The target was a bacterial thioesterase, or possibly one domain of it, a member of a class of enzymes that hydrolyze thioester bonds. Its binding site was a largely nonpolar surface formed by helices and neighboring loops, with polar and charged residues around it.

Target sequence: MDFIYHLNNASLTLRVVQFLHEYAKLPVQFVTVIHQVDGWVIRIKMHSPLSDKEAGNFRAFLNELGFPYTPGIALKMAFWALETGQSMVDVMRRYQVAIVSHGYPNYDDIEAFRKQFIQGLGYCPETLA

Starting sequence of the 81-residue minibinder: MTKKELKKLKRKLIFLVAFVSYLILEAKKARKKVEKKIKKGKNKKVLKEIKKFLEYIIAFLEDIQKFLKKMIEKVEKEIKK

The two are predicted to dock like this:
């Protein structure tokens, strides 16, 4: 069972990751966080199906922060490659996808990437707010 | 170059800034691990050399980001013409 959402900025993305940490009742297998020019994509994979009530509640939470997202071909291939154990660097290079985090949800790693990326751009675009 | 081609180049440059940012963070994580091993007293001389090399790599990658920032600024000016 898979949840793939678009989020407008880093703050919303961090709120999802923080929720997964604090309410770890969900059977999360991994989380993949992608930065795009127009926002963020987060994929949350469960290693077992949620009940209809659990899934509905989680979708309601995600819908408050963002929108369901249909990945394009390159991102689909990147997701598959990560799932089969290819390294993040190889996947980023091969499919030209900015993978910020993959695996255990890590608030600090995402925040560190955000700060380093803002420094590299020289300004803070809305997507990194 | 057309505005469409310039916007495509801008997207590639922004991706490169993100990729370099990831590499900087991985190098900083490696430096932190080396610092912990130095505190444990293991192979201090060799580990201090590795730390110095990591600091050089971080600085080099940060210089690449500065260059990419300047390229993005130039592309933005061309798009606005």
């Amino acid at each position: 069972m898979d949840f793939i959402y678009h989020l407008n900025n880093a703050s919303l993305t961090l709120r999802v990751v923080q929720f997964l940490h604090e309410y770890a009742k969900l059977p999360v297998q991994f989380v993949t966080v992608i930065h795009q020019v127009d926002g963020w994509v987060i994929r949350i994979k469960m290693h077992s199906p949620l009940s209809d009530k659990e899934a509905g509640n989680f979708r309601a939470f995600l819908n408050e922060l963002g929108f369901p997202y249909t990945p394009g071909i390159a991102l689909k291939m990147a997701f598959w490659a990560l799932e089969t154990g290819q390294s993040m660097v190889d996947v980023m290079r091969r499919y030209q996808v900015a993978i910020v985090s993959h695996g255990y949800p890590n608030y600090d790693d995402i925040e560190a990437f955000r700060k380093q990326f803002i420094q590299g751009l020289g300004y803070c675009p809305e997507t990194l707010a | 170059m057309t505005k469409k081609e310039l916007k495509k180049l801008k997207r590639k440059l922004i991706f490169l800034v993100a990729f370099v940012s990831y590499l900087i963070l991985e190098a900083k994580k490696a430096r932190k691990k080396v610092e912990k091993k130095i505190k444990k007293g293991k192979n201090k001389k060799v580990l201090k050399e590795i730390k110095k090399f990591l600091e050089y790599i971080i600085a080099f990658l940060e210089d690449i980001q500065k260059f990419l920032k300047k390229m993005i600024e130039k592309v933005e000016k061309e798009i606005k013409k």

The binder's first helix lay against the target's V89, M92, F113 and F117, while its second helix reached target Q116 and the stretch from G120 to G122. All structures and binding changes were computed, and none was measured at the bench. Each candidate was made from the working design, the best so far, and compared with it. Edits always refer to binder residues.

## Candidate 1: R11L, K28R, K69L

In the starting binder, R11 rested on target V37, K28 hydrogen-bonded to target Q116, and K69 lay against target L121 and G122. The R11L/K28R/K69L variant showed poorer predicted binding and was dropped.

It could not be placed on the target with confidence. Removing positive charges or disturbing the bond to Q116 might have mattered, but the edits could not be judged separately.

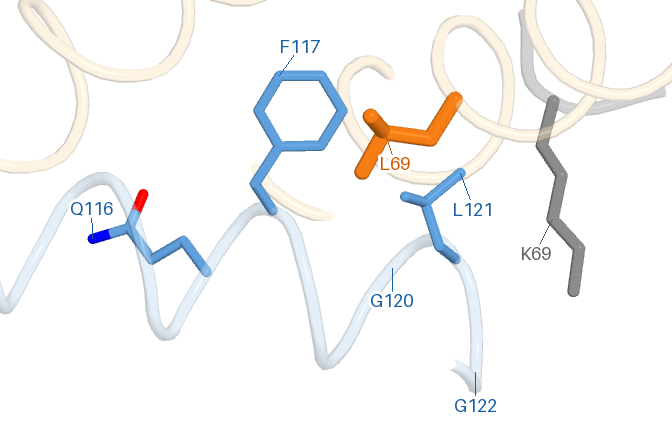
K69L near target Q116, F117, G120, L121 and G122, with the old side chain in gray, the new one in orange and target residues in blue. The close-ups each come from a single predicted structure, whose polar contacts are dashed; the text counts only contacts that most of the models share.

## Candidate 2: I14L

Binder I14 leaned on target F117. Carrying I14L, the binder was predicted to bind about as well as the working design, which stayed unchanged.

L14 kept F117 and also reached target V37, while binder V17 lost target G120 and L121, and binder K69 lost G122. Leucine matches isoleucine in size and hydrophobicity, and the gain and losses may have balanced out.

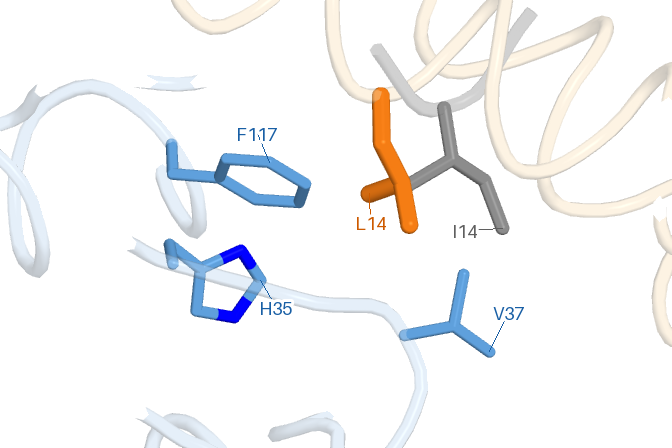
I14L with target H35, V37 and F117.

## Candidate 3: A18G, L25Q, E62A

Binder A18 sat against target F113 and F117, L25 touched target A112, F113 and Q116, and E62 had no stable partner. The combination was flagged as probably far looser than the working design and was discarded.

No reliable bound arrangement emerged. Glycine removes a methyl group and tends to destabilize helices, and glutamine would bring a polar amide to a mostly nonpolar patch. Either was a plausible cause, though neither was isolated.

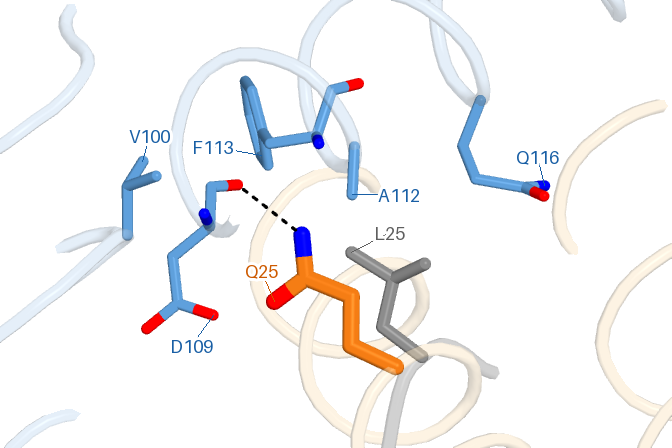
L25Q with target V100, D109, A112, F113 and Q116.

## Candidate 4: M71K

M71, on the binder's second helix, made no consistent contact with the target. M71K was annotated as affinity-enhancing in the prediction and became the working design.

K71 had no consistent target contact either, so the interface did not explain the gain. An indirect effect on the binder's helices or overall charge was possible.

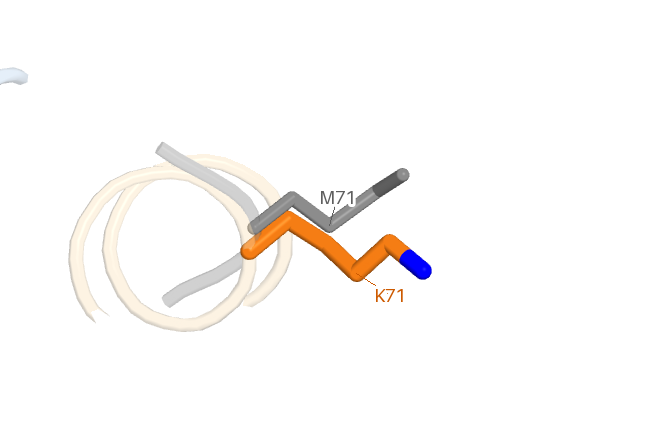
M71K, with no target residue close enough to be drawn.

## Candidate 5: F19L, Y22H, E76D

Binder F19 lay on target V89 and M92, Y22 covered target M88, V89 and M92, and E76 only grazed target Y123. With these edits, modelled binding deteriorated versus the working design, and none was kept.

L19 retained M92 and H22 retained M88 and M92, but both lost V89. D76 formed a hydrogen bond to Y123. Other contacts shifted too, including the loss of binder V17's hold on target G120 and L121. Reduced nonpolar coverage may have outweighed the new bond, although no single edit could be blamed.

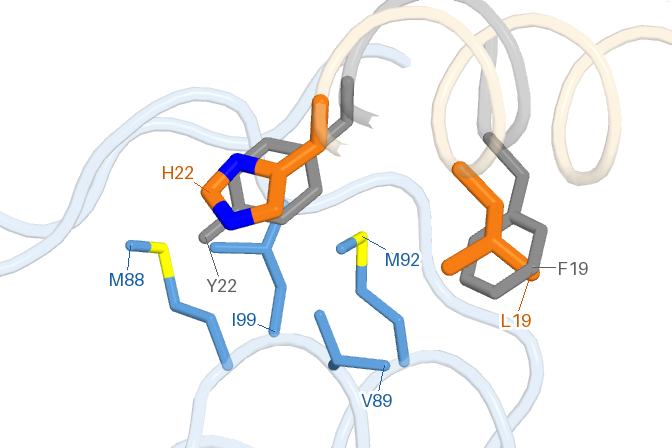
Y22H and F19L with target M88, V89, M92 and I99.

## Candidate 6: F19H

This edit changed only binder F19, the ring against target V89 and M92. The F19H variant showed much poorer computed binding and was set aside.

Its position on the target was uncertain. Histidine is aromatic but smaller and more polar than phenylalanine, and valine and methionine side chains offer its nitrogens little in exchange for lost water. The patch probably needed hydrophobicity as well as a ring.

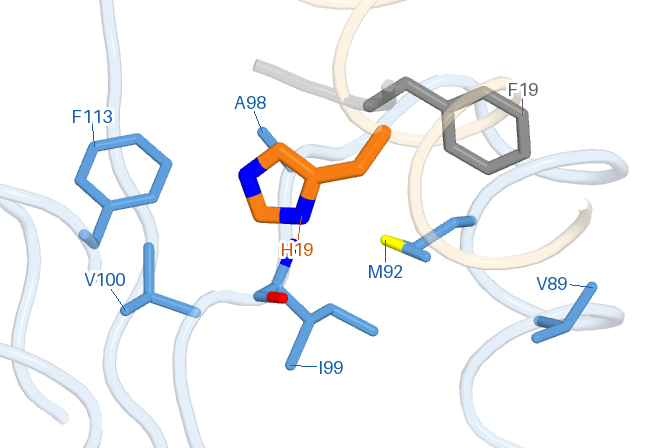
F19H with target V89, M92, A98, I99, V100 and F113.

## Candidate 7: A18I

The methyl group of binder A18 met target F113 and F117. Carrying A18I, the binder was expected to bind far worse than the working design, so alanine stayed.

The prediction gave no dependable complex. Isoleucine suits aromatic neighbors chemically, which suggested a problem of shape: its branched side chain may have held the helix away from the target.

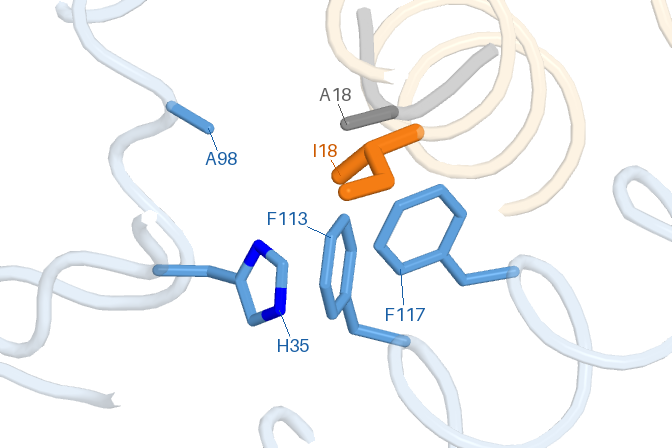
A18I, with the variant laid onto the earlier design's pose, beside target H35, A98, F113 and F117.

## Candidate 8: L25Y

Binder L25 nestled against target A112, F113 and Q116. L25Y was flagged as probably much looser than the working design and was not retained.

No convincing docking was found. Tyrosine is longer and more rigid than leucine and ends in a hydroxyl. Together with the candidate containing L25Q, this suggested a preference for a medium-sized nonpolar side chain.

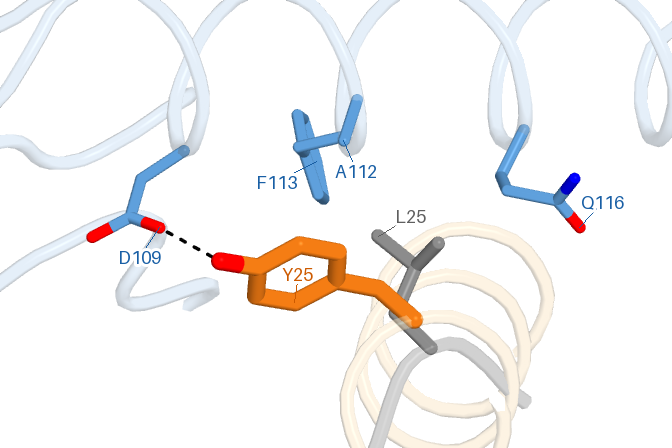
L25Y with target D109, A112, F113 and Q116.

## Candidate 9: I14L, F19Y, K28E

Binder I14 contacted target F117, F19 contacted target V89 and M92, and K28 donated a hydrogen bond to target Q116. This variant was annotated as strongly affinity-lowering in the prediction, and the working design stood.

Its placement was unresolved. Because I14L alone had been tolerated, suspicion fell on the other edits. F19Y added a hydroxyl at a nonpolar patch, while K28E replaced a hydrogen-bond donor and put negative charge on the side facing target D109. Their effects were not separable.

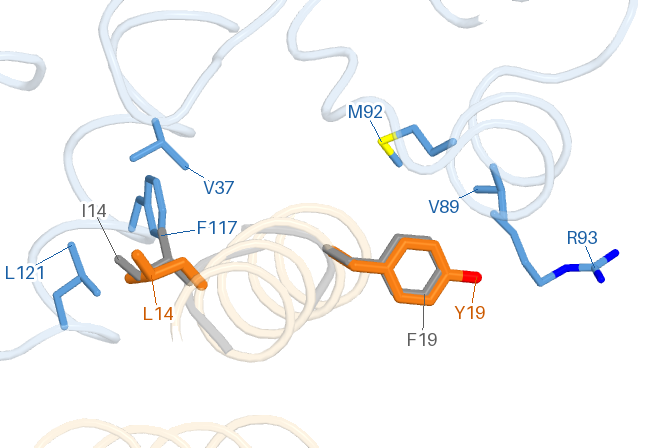
F19Y and I14L with target V37, V89, M92, R93, F117 and L121.

## Candidate 10: R11E

Binder R11 touched V37 in a target loop. With R11E, predicted binding held steady versus the working design, and arginine was kept.

E11 still touched V37, and binder I14 gained target L121. Tolerance of a charge reversal suggested that, in this arrangement, the contact relied on the side chain's hydrocarbon stem more than its tip.

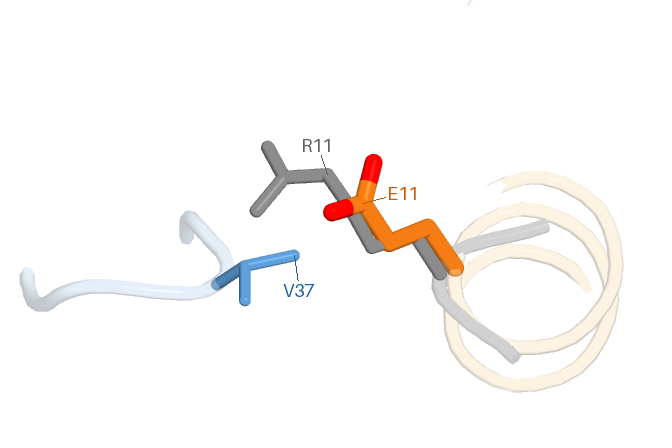
R11E with target V37.

## Candidate 11: I24V, A27H, K69R

Binder I24 rested on target Q116, A27 had no regular partner, and K69 lay along target L121 and G122. The I24V/A27H/K69R variant showed better predicted binding and became the working design, with M71K carried along.

V24 and R69 kept their predecessors' contacts, and H27 made no consistent one. The unedited binder E62 gained a hydrogen bond to target Q116. The smaller valine might have made room for it, but the gain could only be credited to the set.

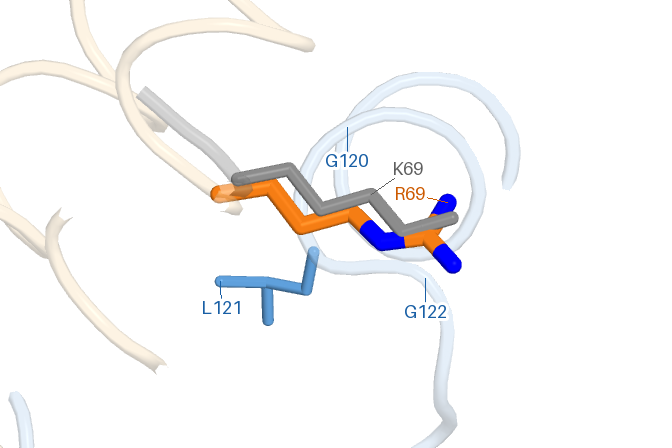
K69R with target G120, L121 and G122.

## Candidate 12: F15I

Binder F15 spread over the target loop of Q96, V97 and A98. Carrying F15I, the binder was computed to bind far worse than the working design, and the edit was dropped.

The variant had no trustworthy pose. Isoleucine preserved hydrophobicity, so the ring's reach and flat face were probably what was missed.

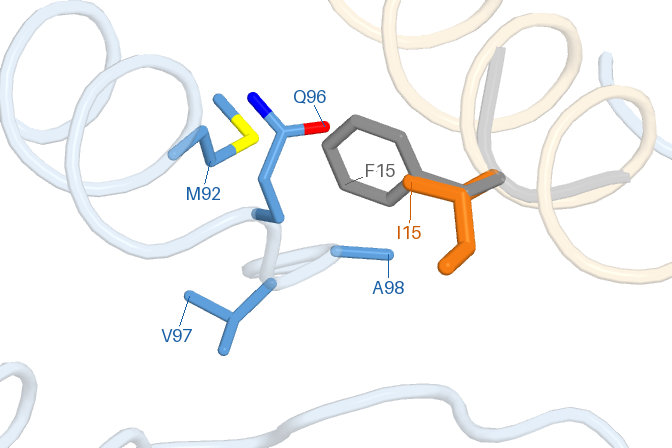
F15I with target M92, Q96, V97 and A98.

## Candidate 13: F19D

In the updated working design, binder F19 still covered target V89 and M92. F19D was flagged as probably far looser and was discarded.

The complex could not be modelled confidently. Burying a carboxylate against nonpolar side chains is costly, and the result agreed with F19H in pointing to a need for hydrophobic bulk.

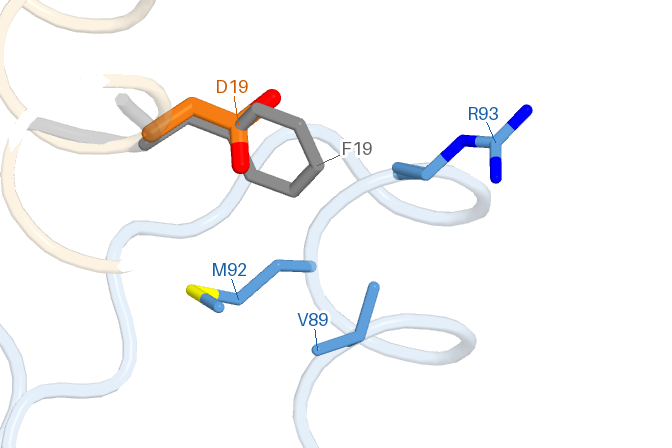
F19D with target V89, M92 and R93.

## Candidate 14: A18I

A18I came up again, now alongside I24V, A27H and K69R, with binder A18 still against target F113 and F117. The variant was annotated as sharply affinity-lowering by the prediction, so A18 remained.

Again no clear binding mode appeared. The intervening edits had apparently not relieved the presumed crowding.

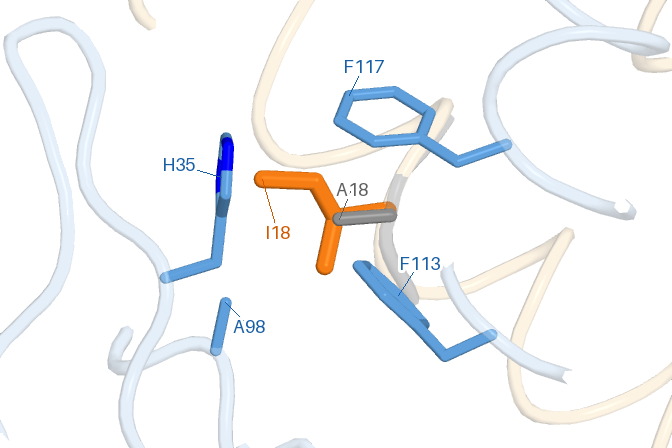
A18I with target H35, A98, F113 and F117.

## Candidate 15: Y22A

The ring of binder Y22 lay across target M88, V89 and M92. With Y22A, predicted binding improved greatly over the working design, and this candidate took its place.

A22 touched target M92, A98 and F113. Binder F15 moved from the Q96–A98 loop to target V37, F19 gained target Q96, and R11 formed a salt bridge with target D38. These shifts suggested that tyrosine had propped the helix up and that alanine let it settle differently. Histidine, tried here earlier with other edits, may have been too bulky to do the same.

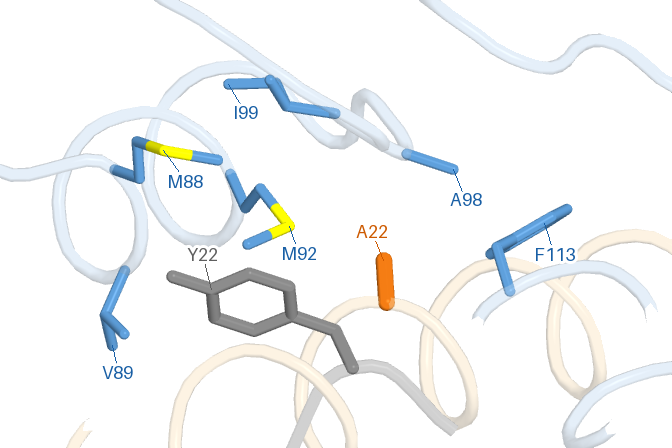
Y22A with target M88, V89, M92, A98, I99 and F113.

## Candidate 16: A18W

In the new arrangement, binder A18 touched only target F117. The A18W variant showed much poorer modelled binding and was not adopted.

W18 hydrogen-bonded to target H35, including its backbone, and pressed against H35, V97, A98 and F117. Binder Q65 also added contacts with target Q116. However, binder R11 and F15 both lost target V37, and the R11 salt bridge to D38 disappeared. The large indole probably gained its contacts by displacing that end of the helix.

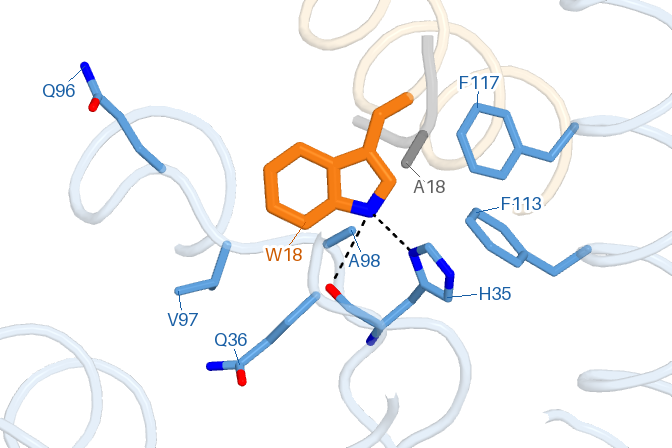
A18W with target H35, Q36, Q96, V97, A98, F113 and F117.

## The final design

The best design was candidate 15, carrying Y22A, I24V, A27H, K69R and M71K. Its interface was modelled with confidence, and its predicted binding was far better than that of the start.

Final sequence: MTKKELKKLKRKLIFLVAFVSALVLEHKKARKKVEKKIKKGKNKKVLKEIKKFLEYIIAFLEDIQKFLRKKIEKVEKEIKK

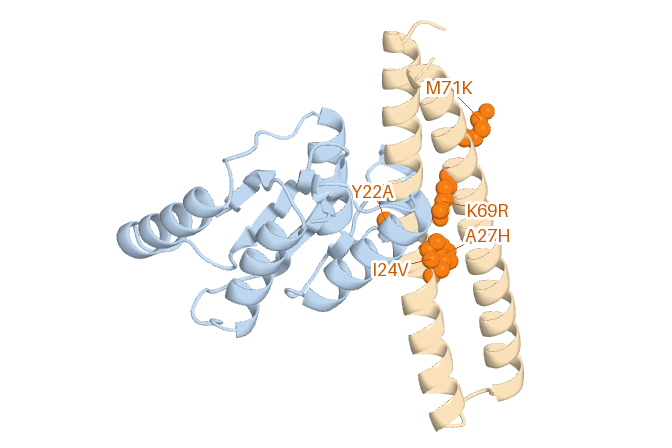
The whole final complex, with the target in pale blue, the binder in pale orange and side chains that differ from the start as orange spheres.

The predictions favored a closely seated first helix with alanine at binder positions 18 and 22, facing target F117 and the M92/A98/F113 patch respectively. Around these they favored nonpolar side chains: phenylalanine at 15 by target V37, phenylalanine at 19 by target M92, Q96 and V97, and leucine at 25 by target A112 and F113. Binder I14, V17 and S21 added coverage of target F117, and L23, E26 and H27 bordered target V89. Position 14 had also accepted leucine.

At the rim, the favored model had binder K28, E62 and Q65 hydrogen-bonding to target Q116, with R69 along target L121 and G122. Binder K29 and R11 formed salt bridges with target D109 and D38, though neither bridge was tested alone.

The predictions argued against bulk at 18 or 22, polar or charged side chains at 19, isoleucine in place of the ring at 15, and tyrosine at 25. They favored a close fit of the whole helix over extra contacts from one large residue.